Researcher: The target is a CdiI immunity protein domain-containing protein from Streptomyces.

Target sequence: MLEEETINYFRYEGARFLLSAFRHHLPGLPEERTLALEPALRSLWLAGERGGRTLYEVAAEVRLIADTLQPGRDTGAVLPDDVREMVAGWPTDEPWSVLHAVATHVESWKSGFVTKLSQAIPTSQELAHRFPQLREFLSNYYGQDGIATEDEMTEAEGLQLFIEECHRHPICLWTLPPVVAECSEALAIFQNENSLRRFFEDEHGLGSGTLTWADWLPLIAETFTAHMRAEHPPTWASA

Starting minibinder: GNEIKVAESKAFYAEVKEIVKKPKLTKEDRHKLIFYFSVLFSFYVQLEENGTPEQAETAKYIYENAKAMIDYVLRQQ

Modeller: All structures and changes in binding here are computed, not measured.

Researcher: What does E8I do in binder helix 1, where the glutamate only grazes target I171?

Modeller: The modelled interface improves, and this variant becomes the baseline. Isoleucine rests against target I171 and W174, a nonpolar patch that probably suits it better than a charge. Binder H31, F37 and S42 give up contacts elsewhere.

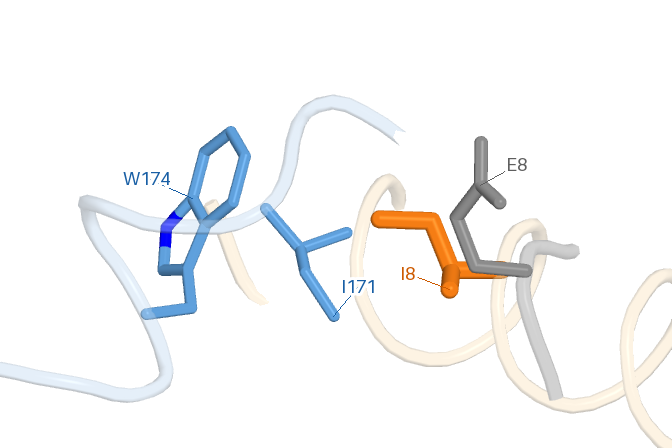
E8I beside target I171 and W174, with the old side chain gray, the new one orange and target residues blue. Here and below, any dashes link polar atoms that lie close in one sampled model; the text goes by what most predictions agree on, which may be fewer bonds.

Researcher: And F41Y with Y44D, in helix 2? F41 lies against target P132 and E136, while Y44 has no lasting contact.

Modeller: The pair is inferior by the score. Tyrosine keeps the same partners and D44 finds none, while binder Q46 loses its hydrogen bond to target Q133. Either mutation could be responsible.

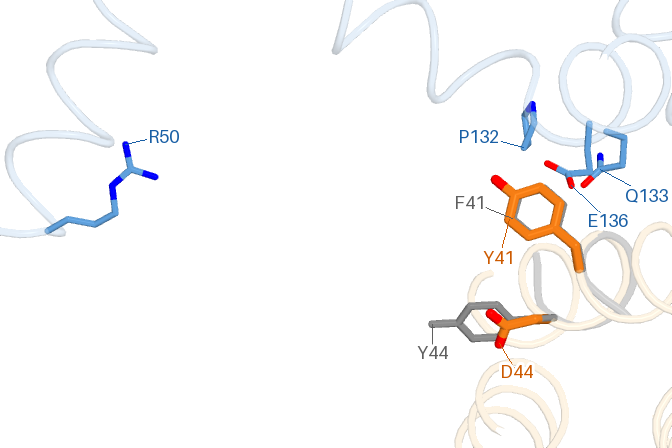
F41Y and Y44D, with target R50, P132, Q133 and E136.

Researcher: Binder Q46, in helix 2, hydrogen-bonds to target Q133 and the backbone of W174. What about Q46I?

Modeller: It is expected to reduce affinity greatly. Isoleucine touches W174, but the pose shifts and binder S38 loses its bond to target N140. The glutamine amide probably anchors the helix through bonds a hydrocarbon cannot make.

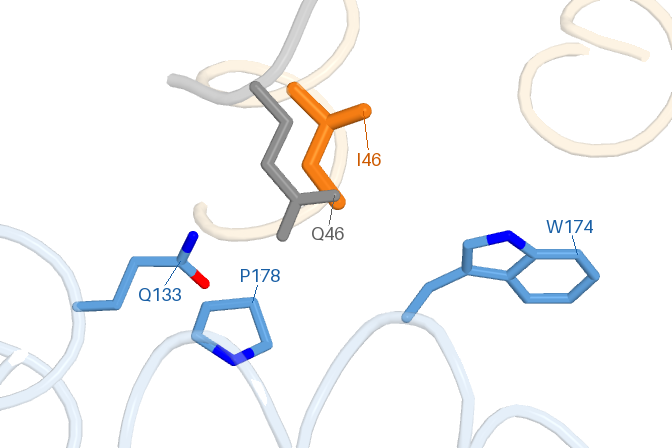
Q46I, with target Q133, W174 and P178.

Researcher: How about H31R with E48Q, both in helix 2? H31 touches target I147 and hydrogen-bonds to E150; E48 forms a salt bridge with target R50.

Modeller: The modelled interface deteriorates. R31 keeps I147 and pairs with target D151, but Q48 hardly reaches R50. The lost salt bridge may outweigh the new one, though the mutations' effects cannot be separated.

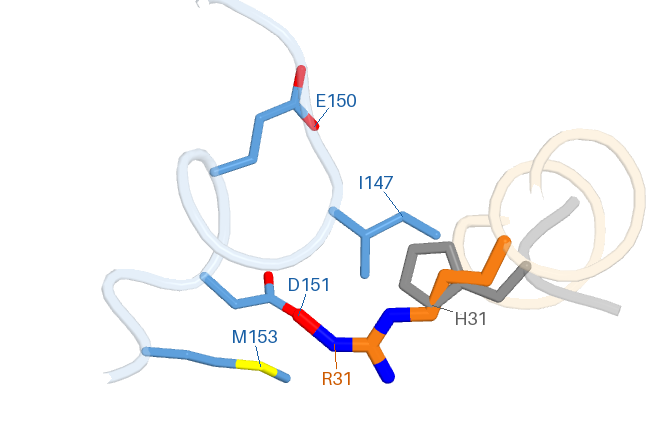
H31R, with target I147, E150, D151 and M153.

Researcher: Suppose H31Y replaces that histidine, alongside K60L at a helix 3 position with no regular target contact?

Modeller: That variant is inferior by the score. Y31 meets target I147 and hydrogen-bonds to D151, while L60 stays unengaged. The binder shifts, perhaps to accommodate the larger ring, although K60L may contribute.

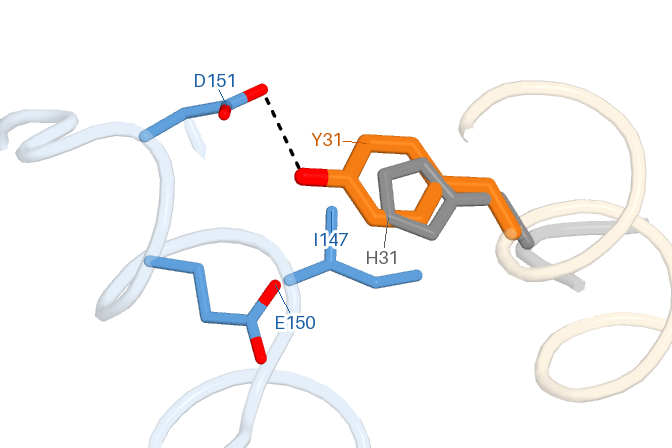
H31Y, with target I147, E150 and D151.

Researcher: What about I4V in helix 1 with R30K in helix 2? I4 leans on target W174, and R30 forms a salt bridge with target E150.

Modeller: Predicted affinity is about the same, so the baseline stays. Valine still reaches W174, while lysine has no steady partner. The contacts don't explain why losing the bridge leaves no net cost.

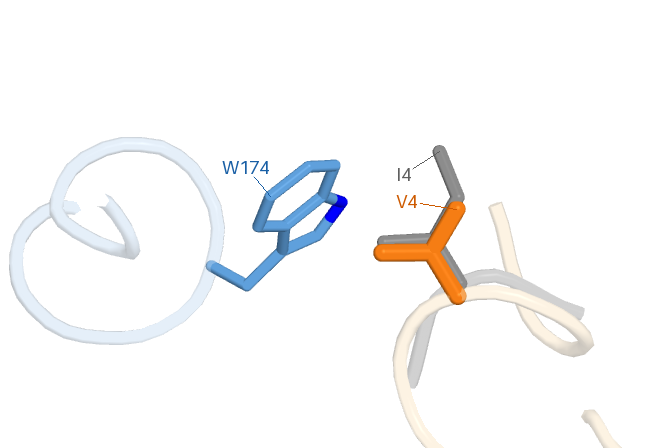
I4V beside target W174.

Researcher: And I4Q, at that same W174 contact, with S38T? S38, in helix 2, hydrogen-bonds to target N140.

Modeller: Together they are expected to enhance affinity, and both enter the baseline. Q4 stays against W174. T38 keeps the bond and adds contact with target F137 and F162, while binder R30 and H31 gain hydrogen bonds. Threonine's extra methyl plausibly fills space beside those rings, but neither mutation appears alone.

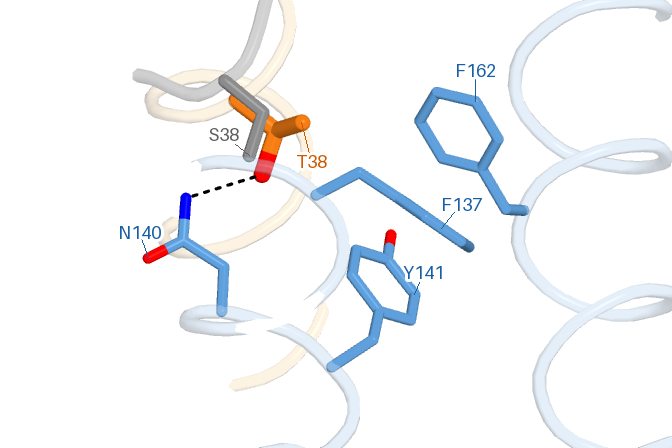
S38T, with target F137, N140, Y141 and F162.

Researcher: What happens with R30H and Q46L? R30 now touches target E150, bonds to the D145 backbone and pairs with D151. Q46 still bonds to target Q133 and W174.

Modeller: The modelled interface deteriorates. H30 has no stable contact, and L46 merely rests on W174. Both positions lose polar interactions, and the isolated Q46I result suggests that losing the glutamine accounts for at least part of the cost.

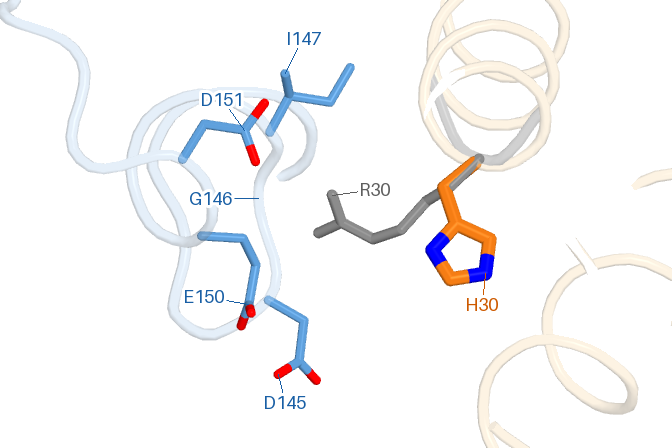
R30H, with target D145, I147, E150 and D151.

Researcher: Binder K5, in helix 1, lies along target W174. How does K5Y fare?

Modeller: It is inferior by the score. Tyrosine also contacts W174, but binder I8 loses that contact and binder F43 moves from target I171 to T175. The ring may disturb its neighbours' packing.

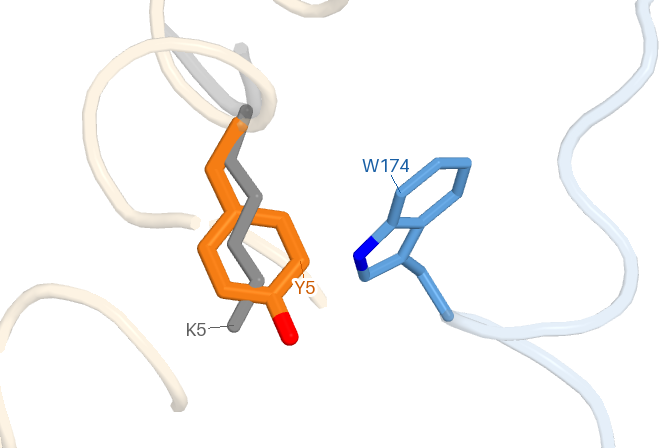
K5Y beside target W174, with the old binder overlaid on the new pose.

Researcher: And F12S with Y36D? F12, in helix 1, covers target H169 and I171; Y36, in helix 2, just brushes H169.

Modeller: The combination is expected to reduce affinity. Neither replacement holds a target contact, and binder V39 loses target T175. Small polar side chains probably leave this patch uncovered, though each mutation's share is unknown.

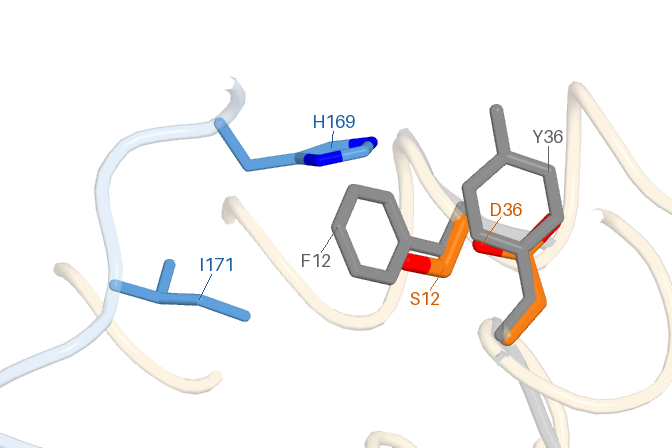
F12S and Y36D, with target H169 and I171.

Researcher: What about F37K and F41K in helix 2? F37 sits against target N140, and F41 against target P132 and E136.

Modeller: The modelled interface improves, so the baseline takes both. K41 lies against E136, K37 skims E136 and N140, and binder Y63 in helix 3 gains a hydrogen bond to E136. Positive charge may suit this acidic neighbourhood, although neither lysine shows a salt bridge or can be credited separately.

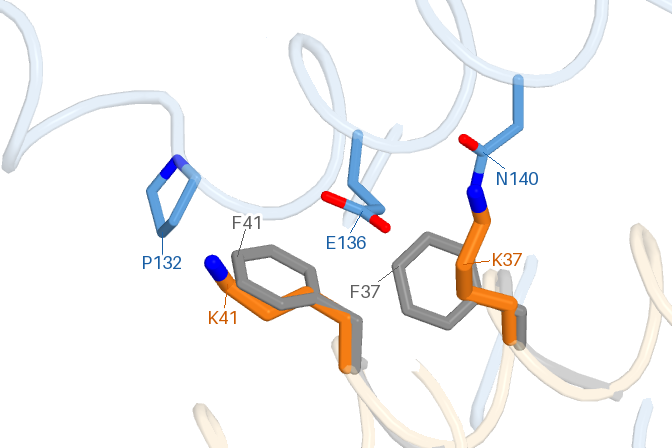
F37K and F41K near target P132, E136 and N140, with the old binder overlaid on the new pose.

Researcher: How about F35L with N50E, also in helix 2? F35 nestles among target F162, E165, C166 and H169; binder N50 has no persistent partner.

Modeller: By the score, this variant is inferior. Leucine retains F162 and E165 but loses C166 and H169, and E50 remains unengaged. Leucine probably fills the site less fully, though the added charge could also matter.

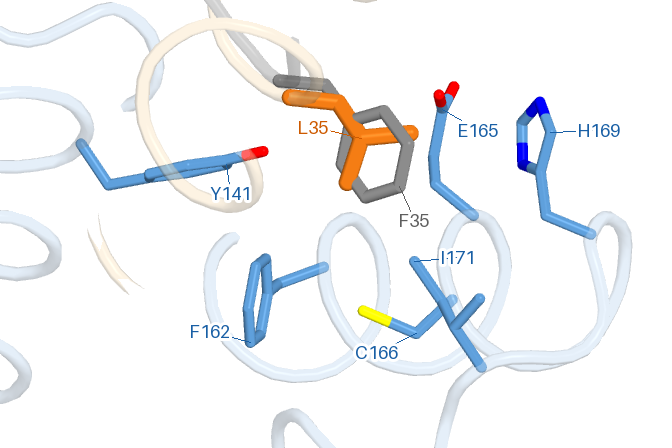
F35L, with target F162, E165, C166 and H169.

Researcher: And F35I alone, at the same site?

Modeller: The modelled interface deteriorates sharply. Isoleucine reaches target L161, F162 and E165 but likewise misses C166 and H169. The pose shifts, and binder K27 loses its salt bridge to target D151, as it does with the leucine variant. Both results suggest this site needs the reach of a broad aromatic ring.

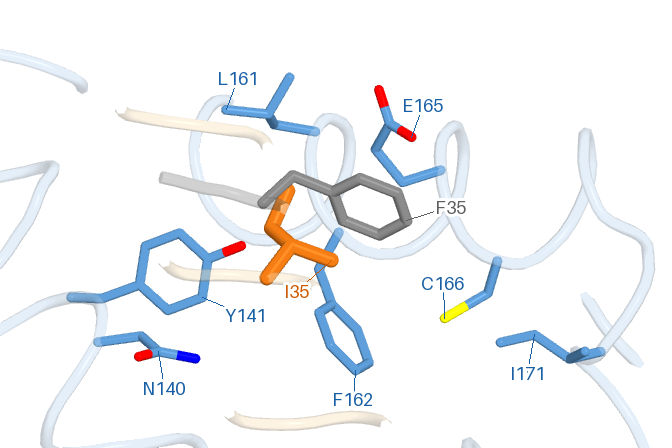
F35I, with target L161, F162, E165 and C166.

Researcher: Binder V39, in helix 2, fits against target I171 and T175. What does V39Y do?

Modeller: It is far inferior by the score. The binder cannot be placed reliably, so its new contacts are unknown. Tyrosine is probably too bulky for the space valine occupies.

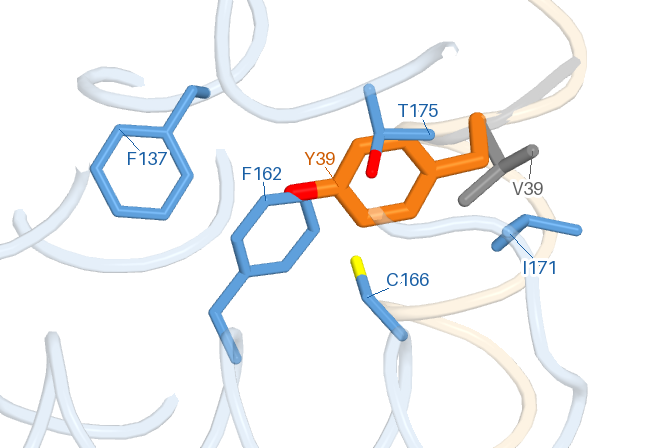
V39Y overlaid on the earlier design's pose, with target F137, F162, C166, I171 and T175.

Researcher: What about Q4E, where the glutamine rests on target W174?

Modeller: Expected affinity is essentially unchanged, and the baseline keeps Q4. Glutamate also touches W174, as do isoleucine and valine here, which suggests a tolerant position.

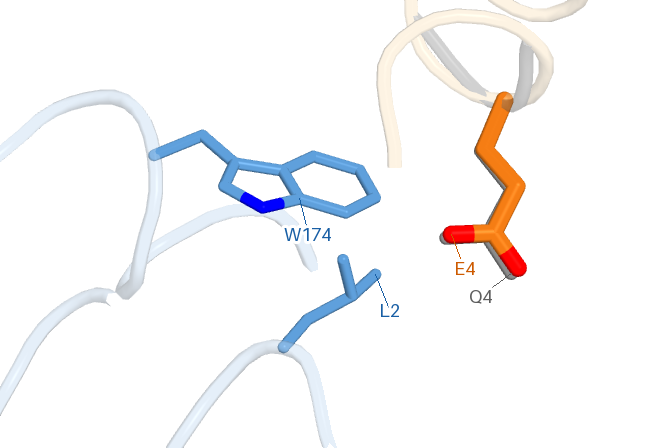
Q4E near target L2 and W174, with the old binder overlaid on the new pose.

Researcher: And I8V with E49L? I8 currently contacts target W174; E49, in helix 2, has no consistent contact.

Modeller: The variant is roughly level by the score and is not adopted. V8 touches target I171 instead, and L49 gains no partner. A smaller nonpolar residue may serve this patch similarly well.

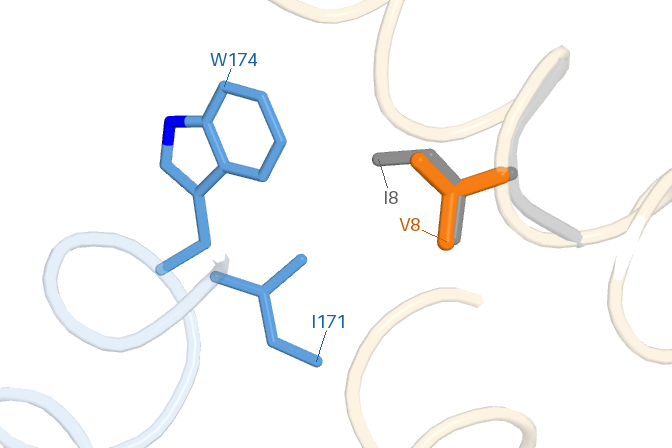
I8V, with target I171 and W174.

Researcher: What comes of K27Y with S42N, in helix 2? K27 forms a salt bridge with target D151, and S42 sits against target Q133.

Modeller: They are expected to reduce affinity. Y27 touches target I147 and hydrogen-bonds to D151, and N42 keeps Q133. However, the pose shifts, and binder R30 and H31 lose their bonds to D151. Disruption of that polar network is a plausible cause, and either mutation might trigger it.

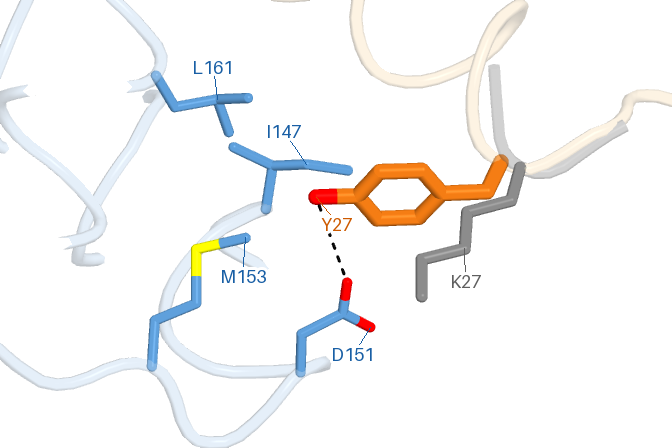
K27Y, with target I147, D151, M153 and L161.

Researcher: Which design is best overall?

Modeller: The one carrying I4Q, E8I, F37K, S38T and F41K. It is far superior to the start by the score, with a confidently predicted interface.

Its sequence: GNEQKVAISKAFYAEVKEIVKKPKLTKEDRHKLIFYKTVLKSFYVQLEENGTPEQAETAKYIYENAKAMIDYVLRQQ

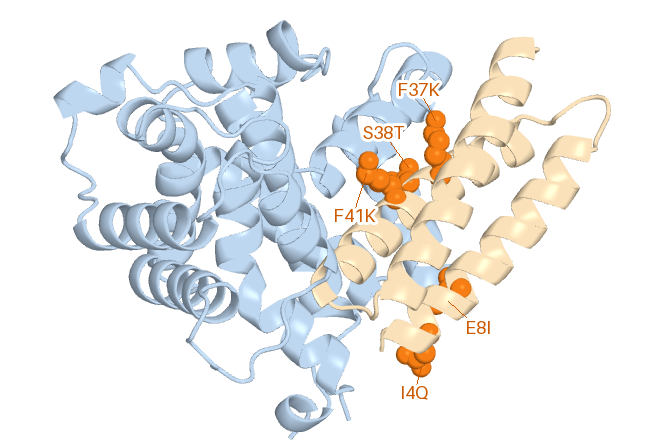
The final complex, with the target pale blue, the binder pale orange and side chains that differ from the start as orange spheres.

Researcher: What does this target want from a binder?

Modeller: The predictions favor a closely fitted helix 2. At its centre are aromatic F35 against target F162, C166 and H169, compact V39 against target I171 and T175, and T38, which hydrogen-bonds to target N140 while touching the nearby rings. Polar anchors flank this core: binder Q46 bonds to target Q133 and the W174 backbone, while binder K27, R30 and H31 gather around target D151. Lysines at binder positions 37 and 41 are favored as a pair near target E136.

From helix 1, the predictions favor a nonpolar residue at position 8, and probably the ring of F12, over the target's H169, I171 and W174 patch; position 4 is permissive. They weigh most heavily against a bulky ring at binder position 39 and against trading the ring at 35 or the amide at 46 for an aliphatic side chain. Tyrosine at position 5 is also disfavored.